# Interface mutations in a minibinder against a DUF2017 family protein

The target is a DUF2017 family protein from Actinomycetaceae.

Target sequence: MIGHFERAPGGYRASLDGDHSLLFQQLLREILLVLDDPGVSSPVLAAIDEETDRPAPHDPALGHLLPSMSLEPQEAERMRALTEDFLRAEKSSRLRRVRQEMSRARLAARPVWVDEDDVWDWLAALNDVRLALSGELGLEDQSDAERVERLAMEQEESRARENNVAAVYMMVTWWQGSLLGAMRAGVPTN

Starting minibinder sequence: MDFERFRGIDVEEFLIDVLEVQNRGFLPGEISEPLIRHVAEKFDIEYDDDFVFYFQQAFRLLIQ

Backbone model:
Amino acid sequence: MIGHFERAPGGYRASLDGDHSLLFQQLLREILLVLDDPGVSSPVLAAIDEETDRPAPHDPALGHLLPSMSLEPQEAERMRALTEDFLRAEKSSRLRRVRQEMSRARLAARPVWVDEDDVWDWLAALNDVRLALSGELGLEDQSDAERVERLAMEQEESRARENNVAAVYMMVTWWQGSLLGAMRAGVPTN
Amino acid sequence: MDFERFRGIDVEEFLIDVLEVQNRGFLPGEISEPLIRHVAEKFDIEYDDDFVFYFQQAFRLLIQ
Repeated sequence: MIGHFERAPGGYRASLDGDHSLLFQQLLREILLVLDDPGVSSPVLAAIDEETDRPAPHDPALGHLLPSMSLEPQEAERMRALTEDFLRAEKSSRLRRVRQEMSRARLAARPVWVDEDDVWDWLAALNDVRLALSGELGLEDQSDAERVERLAMEQEESRARENNVAAVYMMVTWWQGSLLGAMRAGVPTN
Repeated sequence: MDFERFRGIDVEEFLIDVLEVQNRGFLPGEISEPLIRHVAEKFDIEYDDDFVFYFQQAFRLLIQ
């Protein structure tokens, strides 16, 4: 059983039974392994600019000729080289925190807790799970949203894995929507 | 441009609205003209270049 998120003092909570908790923890682990693939640079390595298409750190002549522009262009090049590494690090960090909370809640036999200060990280993490599952399903555009609903409802043995992935995608989508609903219930309107 | 507030709308309230729309018919992480137009229509926001730029920057800061 997965309960919808409810607003509580200082955050949000949702009931999550042991089977769904273990499913989510395993799914998060698999996504974290993909993000930690050996082909992805660490934030430290990206910060030292060792990628082959980044000439700025080893072009001292340009830095000397245009000091103020060189600082800004070098900062811009470093930011571009860090874009993927930054996103990977951000996704890994928030997915790890979500997985840790699910484990803590399951071991304590209590609802999952989302601190008010962490709610946007949770929304983004649930979106990351949906992104990973959408990639697994080969979803390309808006018209595929109806197709995933059909896949989730199908009971064909030859497509059992695809149907299960689609069902999990729909479940996470609903669960994220419940968190958004809980957040909106507490927002004053002016 | 004030990212915390655009045309009287708080950025977090705005992104809750965006995610609710995206959740009901768009793919996660999608930043497309149809999504932006749909959000503008649903919340009676004028669709112009300033809104498109704000949408993209706000989404990248908090969701992406």

All structures and binding effects described here are computational predictions, not measurements.

## The binder loop and its flanking helices

The first variant carries Leu27→Ser in the binder loop, where leucine rests against target Leu139, Glu140 and Asp141. Predicted affinity decreases sharply, and the starting design remains the parent. Serine keeps only the Asp141 contact, which suggests that a small polar side chain cannot cover this target loop as leucine does.

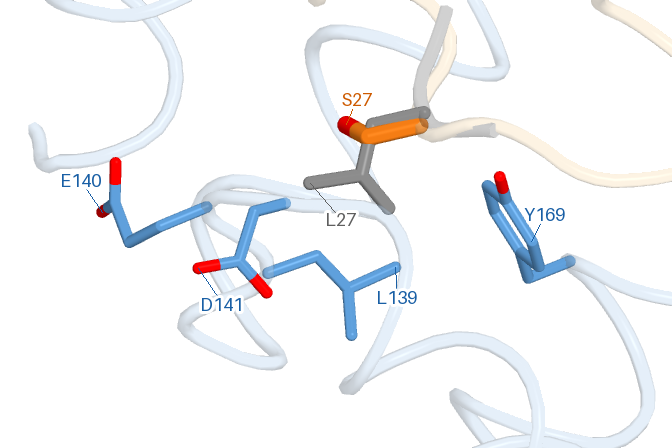
Leu27→Ser beside target Leu139, Glu140 and Asp141, with the old side chain in gray, the new one in orange and target residues in blue. In every panel, a dashed line is a polar contact in that particular model; only those that persist from model to model count as bonds in the text.

The next variant combines Leu19→Phe in helix 1, where leucine touches target Leu123 and Leu180, with Leu62→Ile in helix 3, where it touches target Trp120. Predicted binding is reduced, and neither mutation is kept. Phe19 adds contact with Trp120, but binder positions 62 and 63 both lose it, and Ile62 only grazes target Ala124. Poorer seating of helix 3 may be responsible, though either mutation could cause it.

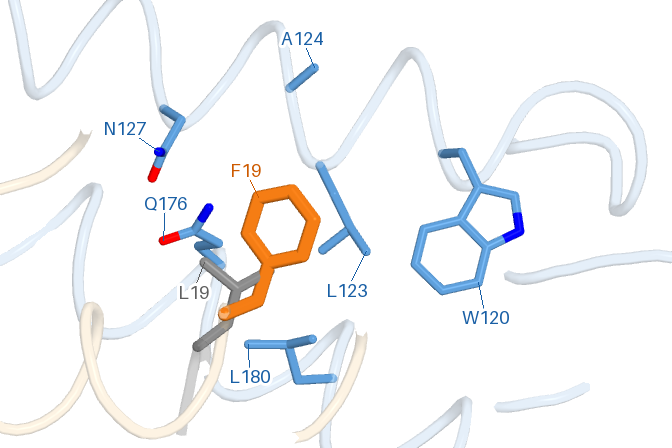
Leu19→Phe among target Trp120, Leu123 and Leu180.

Pro28→Arg replaces a loop residue lying against target Arg130, Leu131 and Tyr169. A large decrease in predicted affinity follows, so the parent stands. The variant cannot be placed reliably on the target, and repulsion from Arg130 is therefore only a conjecture.

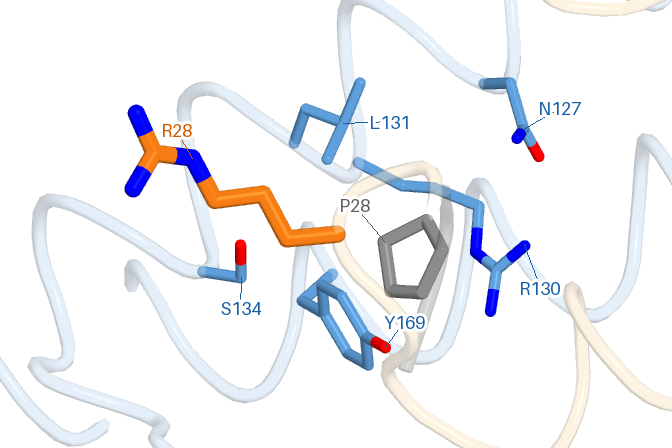
Pro28→Arg overlaid on the parent's pose, near target Arg130, Leu131 and Tyr169.

## The face of helix 3

Leu62→Asp changes a leucine that leans on target Trp120. Predicted binding is greatly reduced, and the mutation is dropped. Asp62 makes no lasting contact, and the backbone of binder Gln64 loses its hydrogen bond to target Arg94. A short carboxylate probably prefers water to the largely nonpolar tryptophan ring.

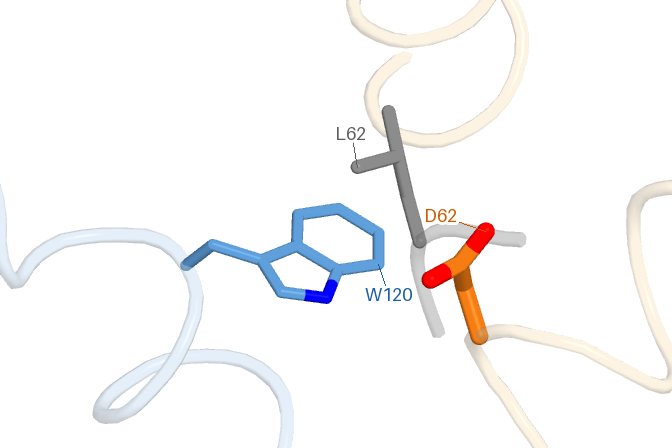
Leu62→Asp beside target Trp120.

Phe59→Tyr adds a hydroxyl to a helix 3 ring that has no consistent contact with the target. Predicted affinity increases, and this variant becomes the parent. Tyr59 just reaches target Asn127. Its hydroxyl may suit that polar amide, although so light a contact explains the gain only weakly.

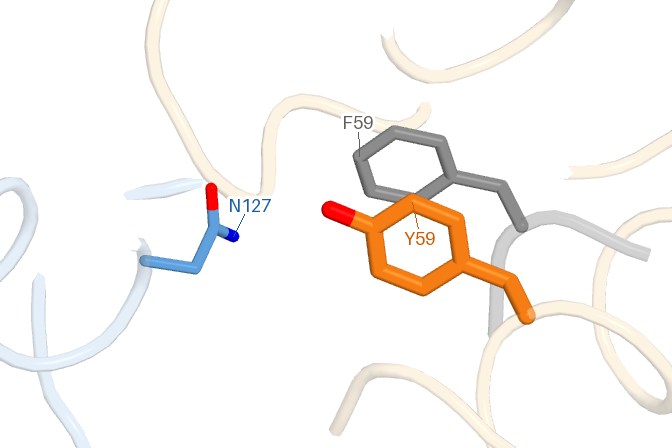
Phe59→Tyr beside target Asn127.

## The loop and the helix ends

Pro28→Val puts a branched hydrophobic residue where proline meets target Arg130, Leu131 and Tyr169. Relative to the Tyr59 parent, predicted binding is reduced, and proline stays. Valine preserves those contacts, adds target Asn127 and forms a backbone hydrogen bond to Tyr169, so the contacts do not explain the loss.

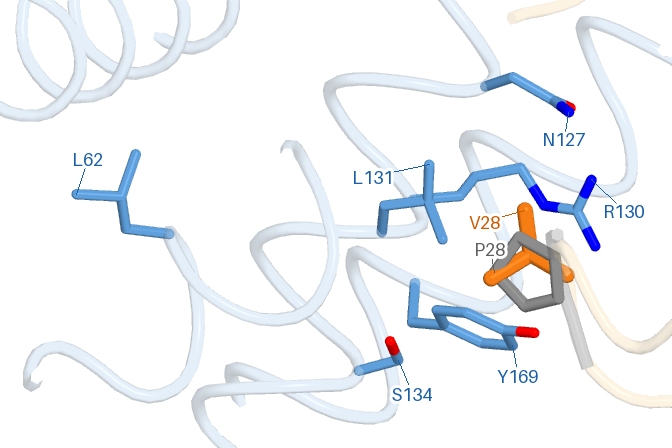
Pro28→Val with target Asn127, Arg130, Leu131 and Tyr169.

Phe26→Leu removes an aromatic ring from the loop, where it touches target Gln142. Predicted affinity decreases, leaving the parent in place. Leu26 reaches further target residues, including Leu139 and Ala145, and its backbone bonds to Gln142 and Tyr169. Meanwhile, binder Asn23 trades a hydrogen bond with target Arg130 for one with the backbone of target Thr173, and binder Leu27 leaves target Asp141. These neighboring rearrangements may outweigh the local gains.

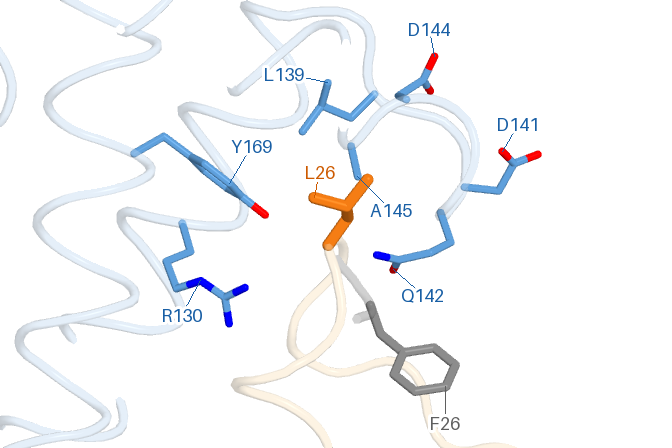
Phe26→Leu among target Leu139, Gln142, Ala145 and Tyr169.

Gly25→Ser and Ile63→Met are tested together. Gly25, at the end of helix 1, bonds through its backbone to target Gln142, while Ile63 in helix 3 contacts target Trp120. Predicted binding is improved, and both mutations pass into the parent. Ser25 only brushes target Ala145, whereas Met63 spreads across target Trp120, Leu123, Ala124 and Asn127 and makes a backbone hydrogen bond to target Arg94. The long, flexible methionine plausibly fits this surface better, but the gain cannot be assigned to either mutation alone.

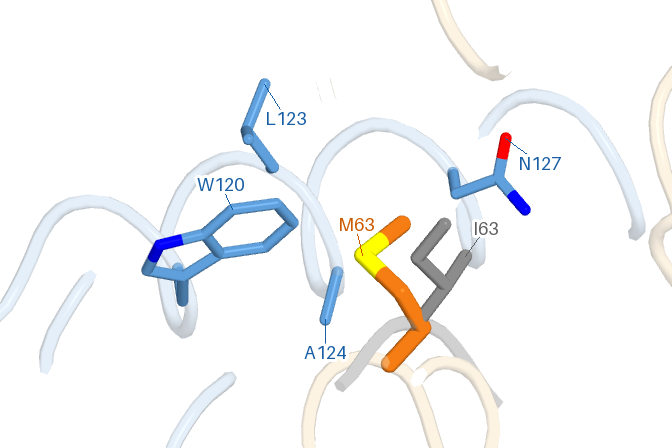
Ile63→Met with target Trp120, Leu123, Ala124 and Asn127.

## The middle of helix 1 and the loop at position 28

Ile16→Tyr enlarges a helix 1 residue seated against target Trp120, Met183 and Arg184. The variant has lower predicted affinity and is set aside. Tyr16 retains Trp120 and Met183 but loses Arg184, and binder Glu20 comes away from target Leu180. The ring may be too bulky for this site.

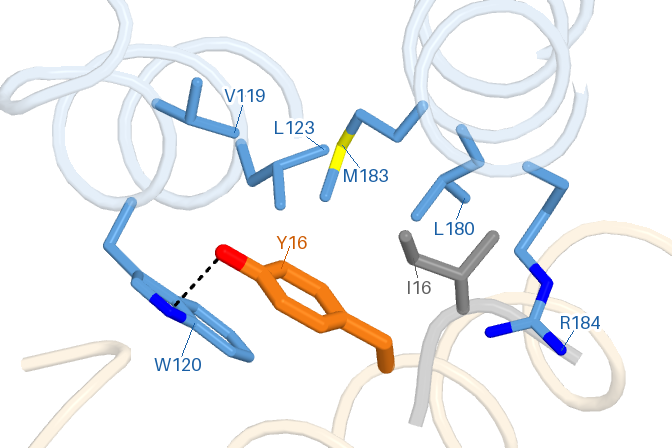
Ile16→Tyr among target Trp120, Leu180, Met183 and Arg184.

Pro28→Gly removes a side chain that now touches target Arg130, Leu131, Ser134 and Tyr169. Predicted binding is reduced, so the parent is retained. Glycine makes only marginal contact with Leu131, and binder Leu27 loses target Leu139. Lost packing and a more mobile loop are both plausible causes.

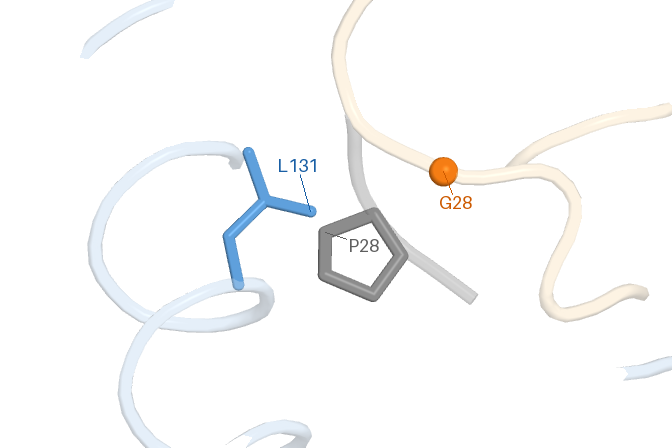
Pro28→Gly near target Leu131, with the parent overlaid on the variant's pose.

Pro28→Val is then tried on the parent containing Ser25 and Met63, with proline making the contacts just described. Predicted affinity increases, and Val28 is carried forward. Valine itself touches only target Arg130 and Leu131, but hydrogen bonds appear from the backbone of binder Leu27 to Arg130 and from binder Tyr59 to target Asn127. Valine may let the loop adjust while preserving hydrophobic contact. Because the same mutation lowers predicted affinity in the earlier parent, its benefit appears to depend on Ser25, Met63 or both.

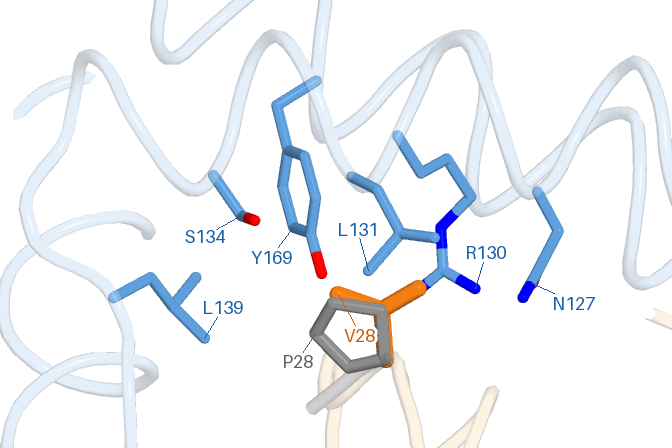
Pro28→Val with target Asn127, Arg130, Leu131 and Ser134.

Ile16→Glu and Gly29→Lys introduce charges where isoleucine meets target Trp120, Met183 and Arg184, and where the loop glycine skims target Asn127 and Leu131. Predicted affinity falls steeply, and neither is adopted. Glu16 keeps its neighbors and forms a salt bridge with Arg184, but the binder shifts, Lys29 only grazes target Glu51, and the loop loses backbone hydrogen bonds to target Tyr169 and Arg130. The displacement, which either mutation might cause, probably costs more than the salt bridge returns.

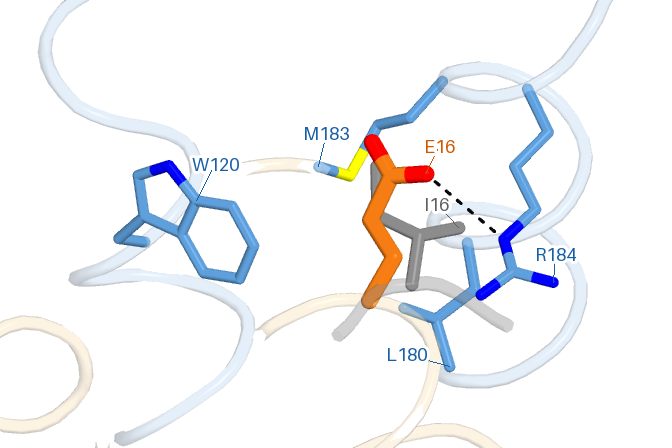
Ile16→Glu beside target Trp120, Met183 and Arg184.

Ile16→Val shortens the same isoleucine, with the same partners, by one carbon. Predicted binding is essentially unchanged, and the parent keeps Ile16. Valine holds target Trp120 and Arg184 while giving up Met183, suggesting that a compact hydrophobic residue can manage without that contact.

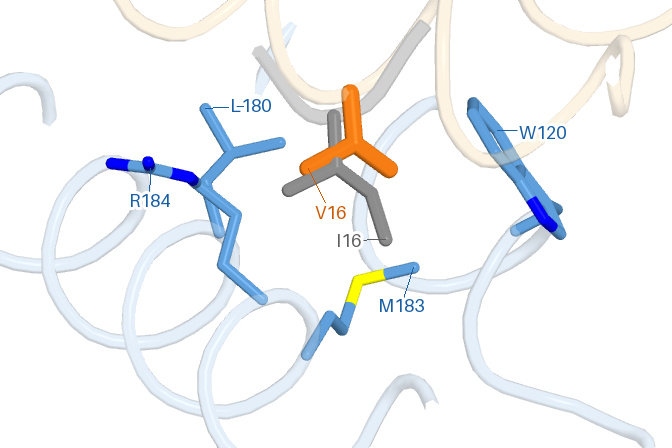
Ile16→Val beside target Trp120, Met183 and Arg184.

## Around target Trp120 and Arg130

Leu62→Trp places a large aromatic residue where leucine contacts target Trp120. The result is a strong reduction in predicted binding, and leucine is retained. Trp62 still touches Trp120, but binder Tyr59 loses its hydrogen bond to target Asn127, and binder Met63 and Ile16 lose target Leu123 and Arg184, respectively. The extra bulk likely disturbs how the helices sit.

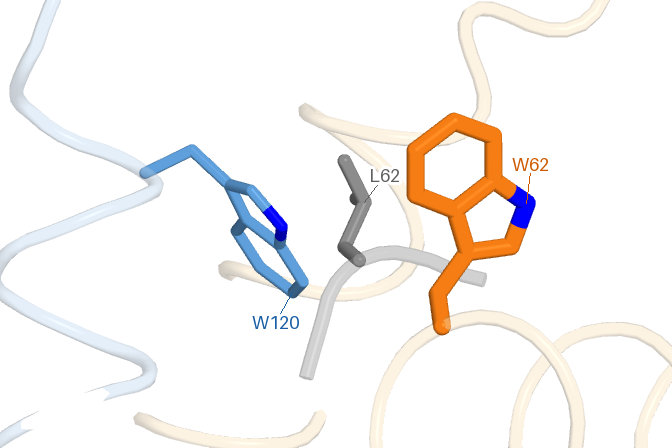
Leu62→Trp beside target Trp120.

Glu12→Asp is paired with the reversion Val28→Pro. Glu12 in helix 1 lies against target Trp120 and hydrogen bonds to it, while Val28 contacts target Arg130 and Leu131. Predicted affinity decreases, and the pair is discarded. Asp12 touches Trp120 without the hydrogen bond. Pro28 covers more of the target, yet the bonds from binder Leu27 to Arg130 and binder Tyr59 to target Asn127 disappear. These polar losses may explain the decrease, although the two mutations are not separated.

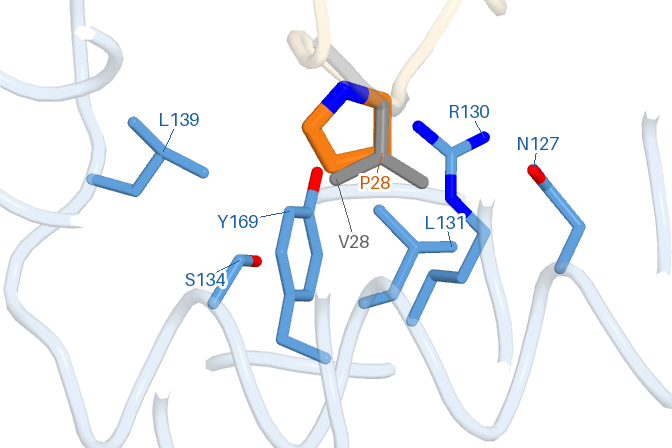
Val28→Pro with target Arg130, Leu131, Ser134, Leu139 and Tyr169.

## The interface as a whole

The best design carries Gly25→Ser, Pro28→Val, Phe59→Tyr and Ile63→Met. Its interface is modelled with confidence, and its predicted binding is greatly improved over the start.

Final sequence: MDFERFRGIDVEEFLIDVLEVQNRSFLVGEISEPLIRHVAEKFDIEYDDDFVFYFQQAYRLLMQ

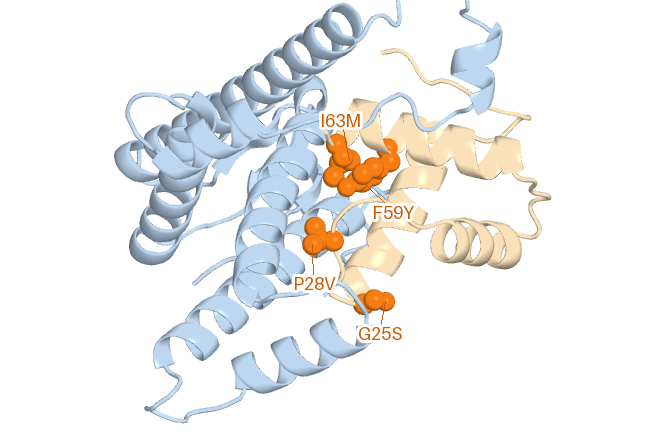
The final complex, with the target in pale blue, the binder in pale orange and side chains that differ from the start as orange spheres.

The predictions favor a binder that surrounds target Trp120 with medium-sized hydrophobic side chains: isoleucine or valine at position 16, leucine at 19 and 62, and methionine at 63, the last tested only together with Ser25. Polar contacts border this patch, with binder Glu12 bonding to Trp120 and binder Tyr59 to target Asn127. Binder Asp17 and Glu20 pair with target Arg184, binder Asn23 bonds to the backbone of target Thr173, and the binder's C-terminal backbone bonds to target Arg94, although these contacts are not tested individually.

In the binder loop, the predictions favor Phe26, Leu27 and a compact hydrophobic residue at 28 facing target Arg130 and Leu131, with valine preferred once Ser25 and Met63 are present. They disfavor serine at 27, glycine or arginine at 28, aspartate at 62, and large aromatic rings at 16 or 62. Additional contacts at one position are no guarantee of higher predicted affinity, particularly when hydrogen bonds and packing elsewhere are lost.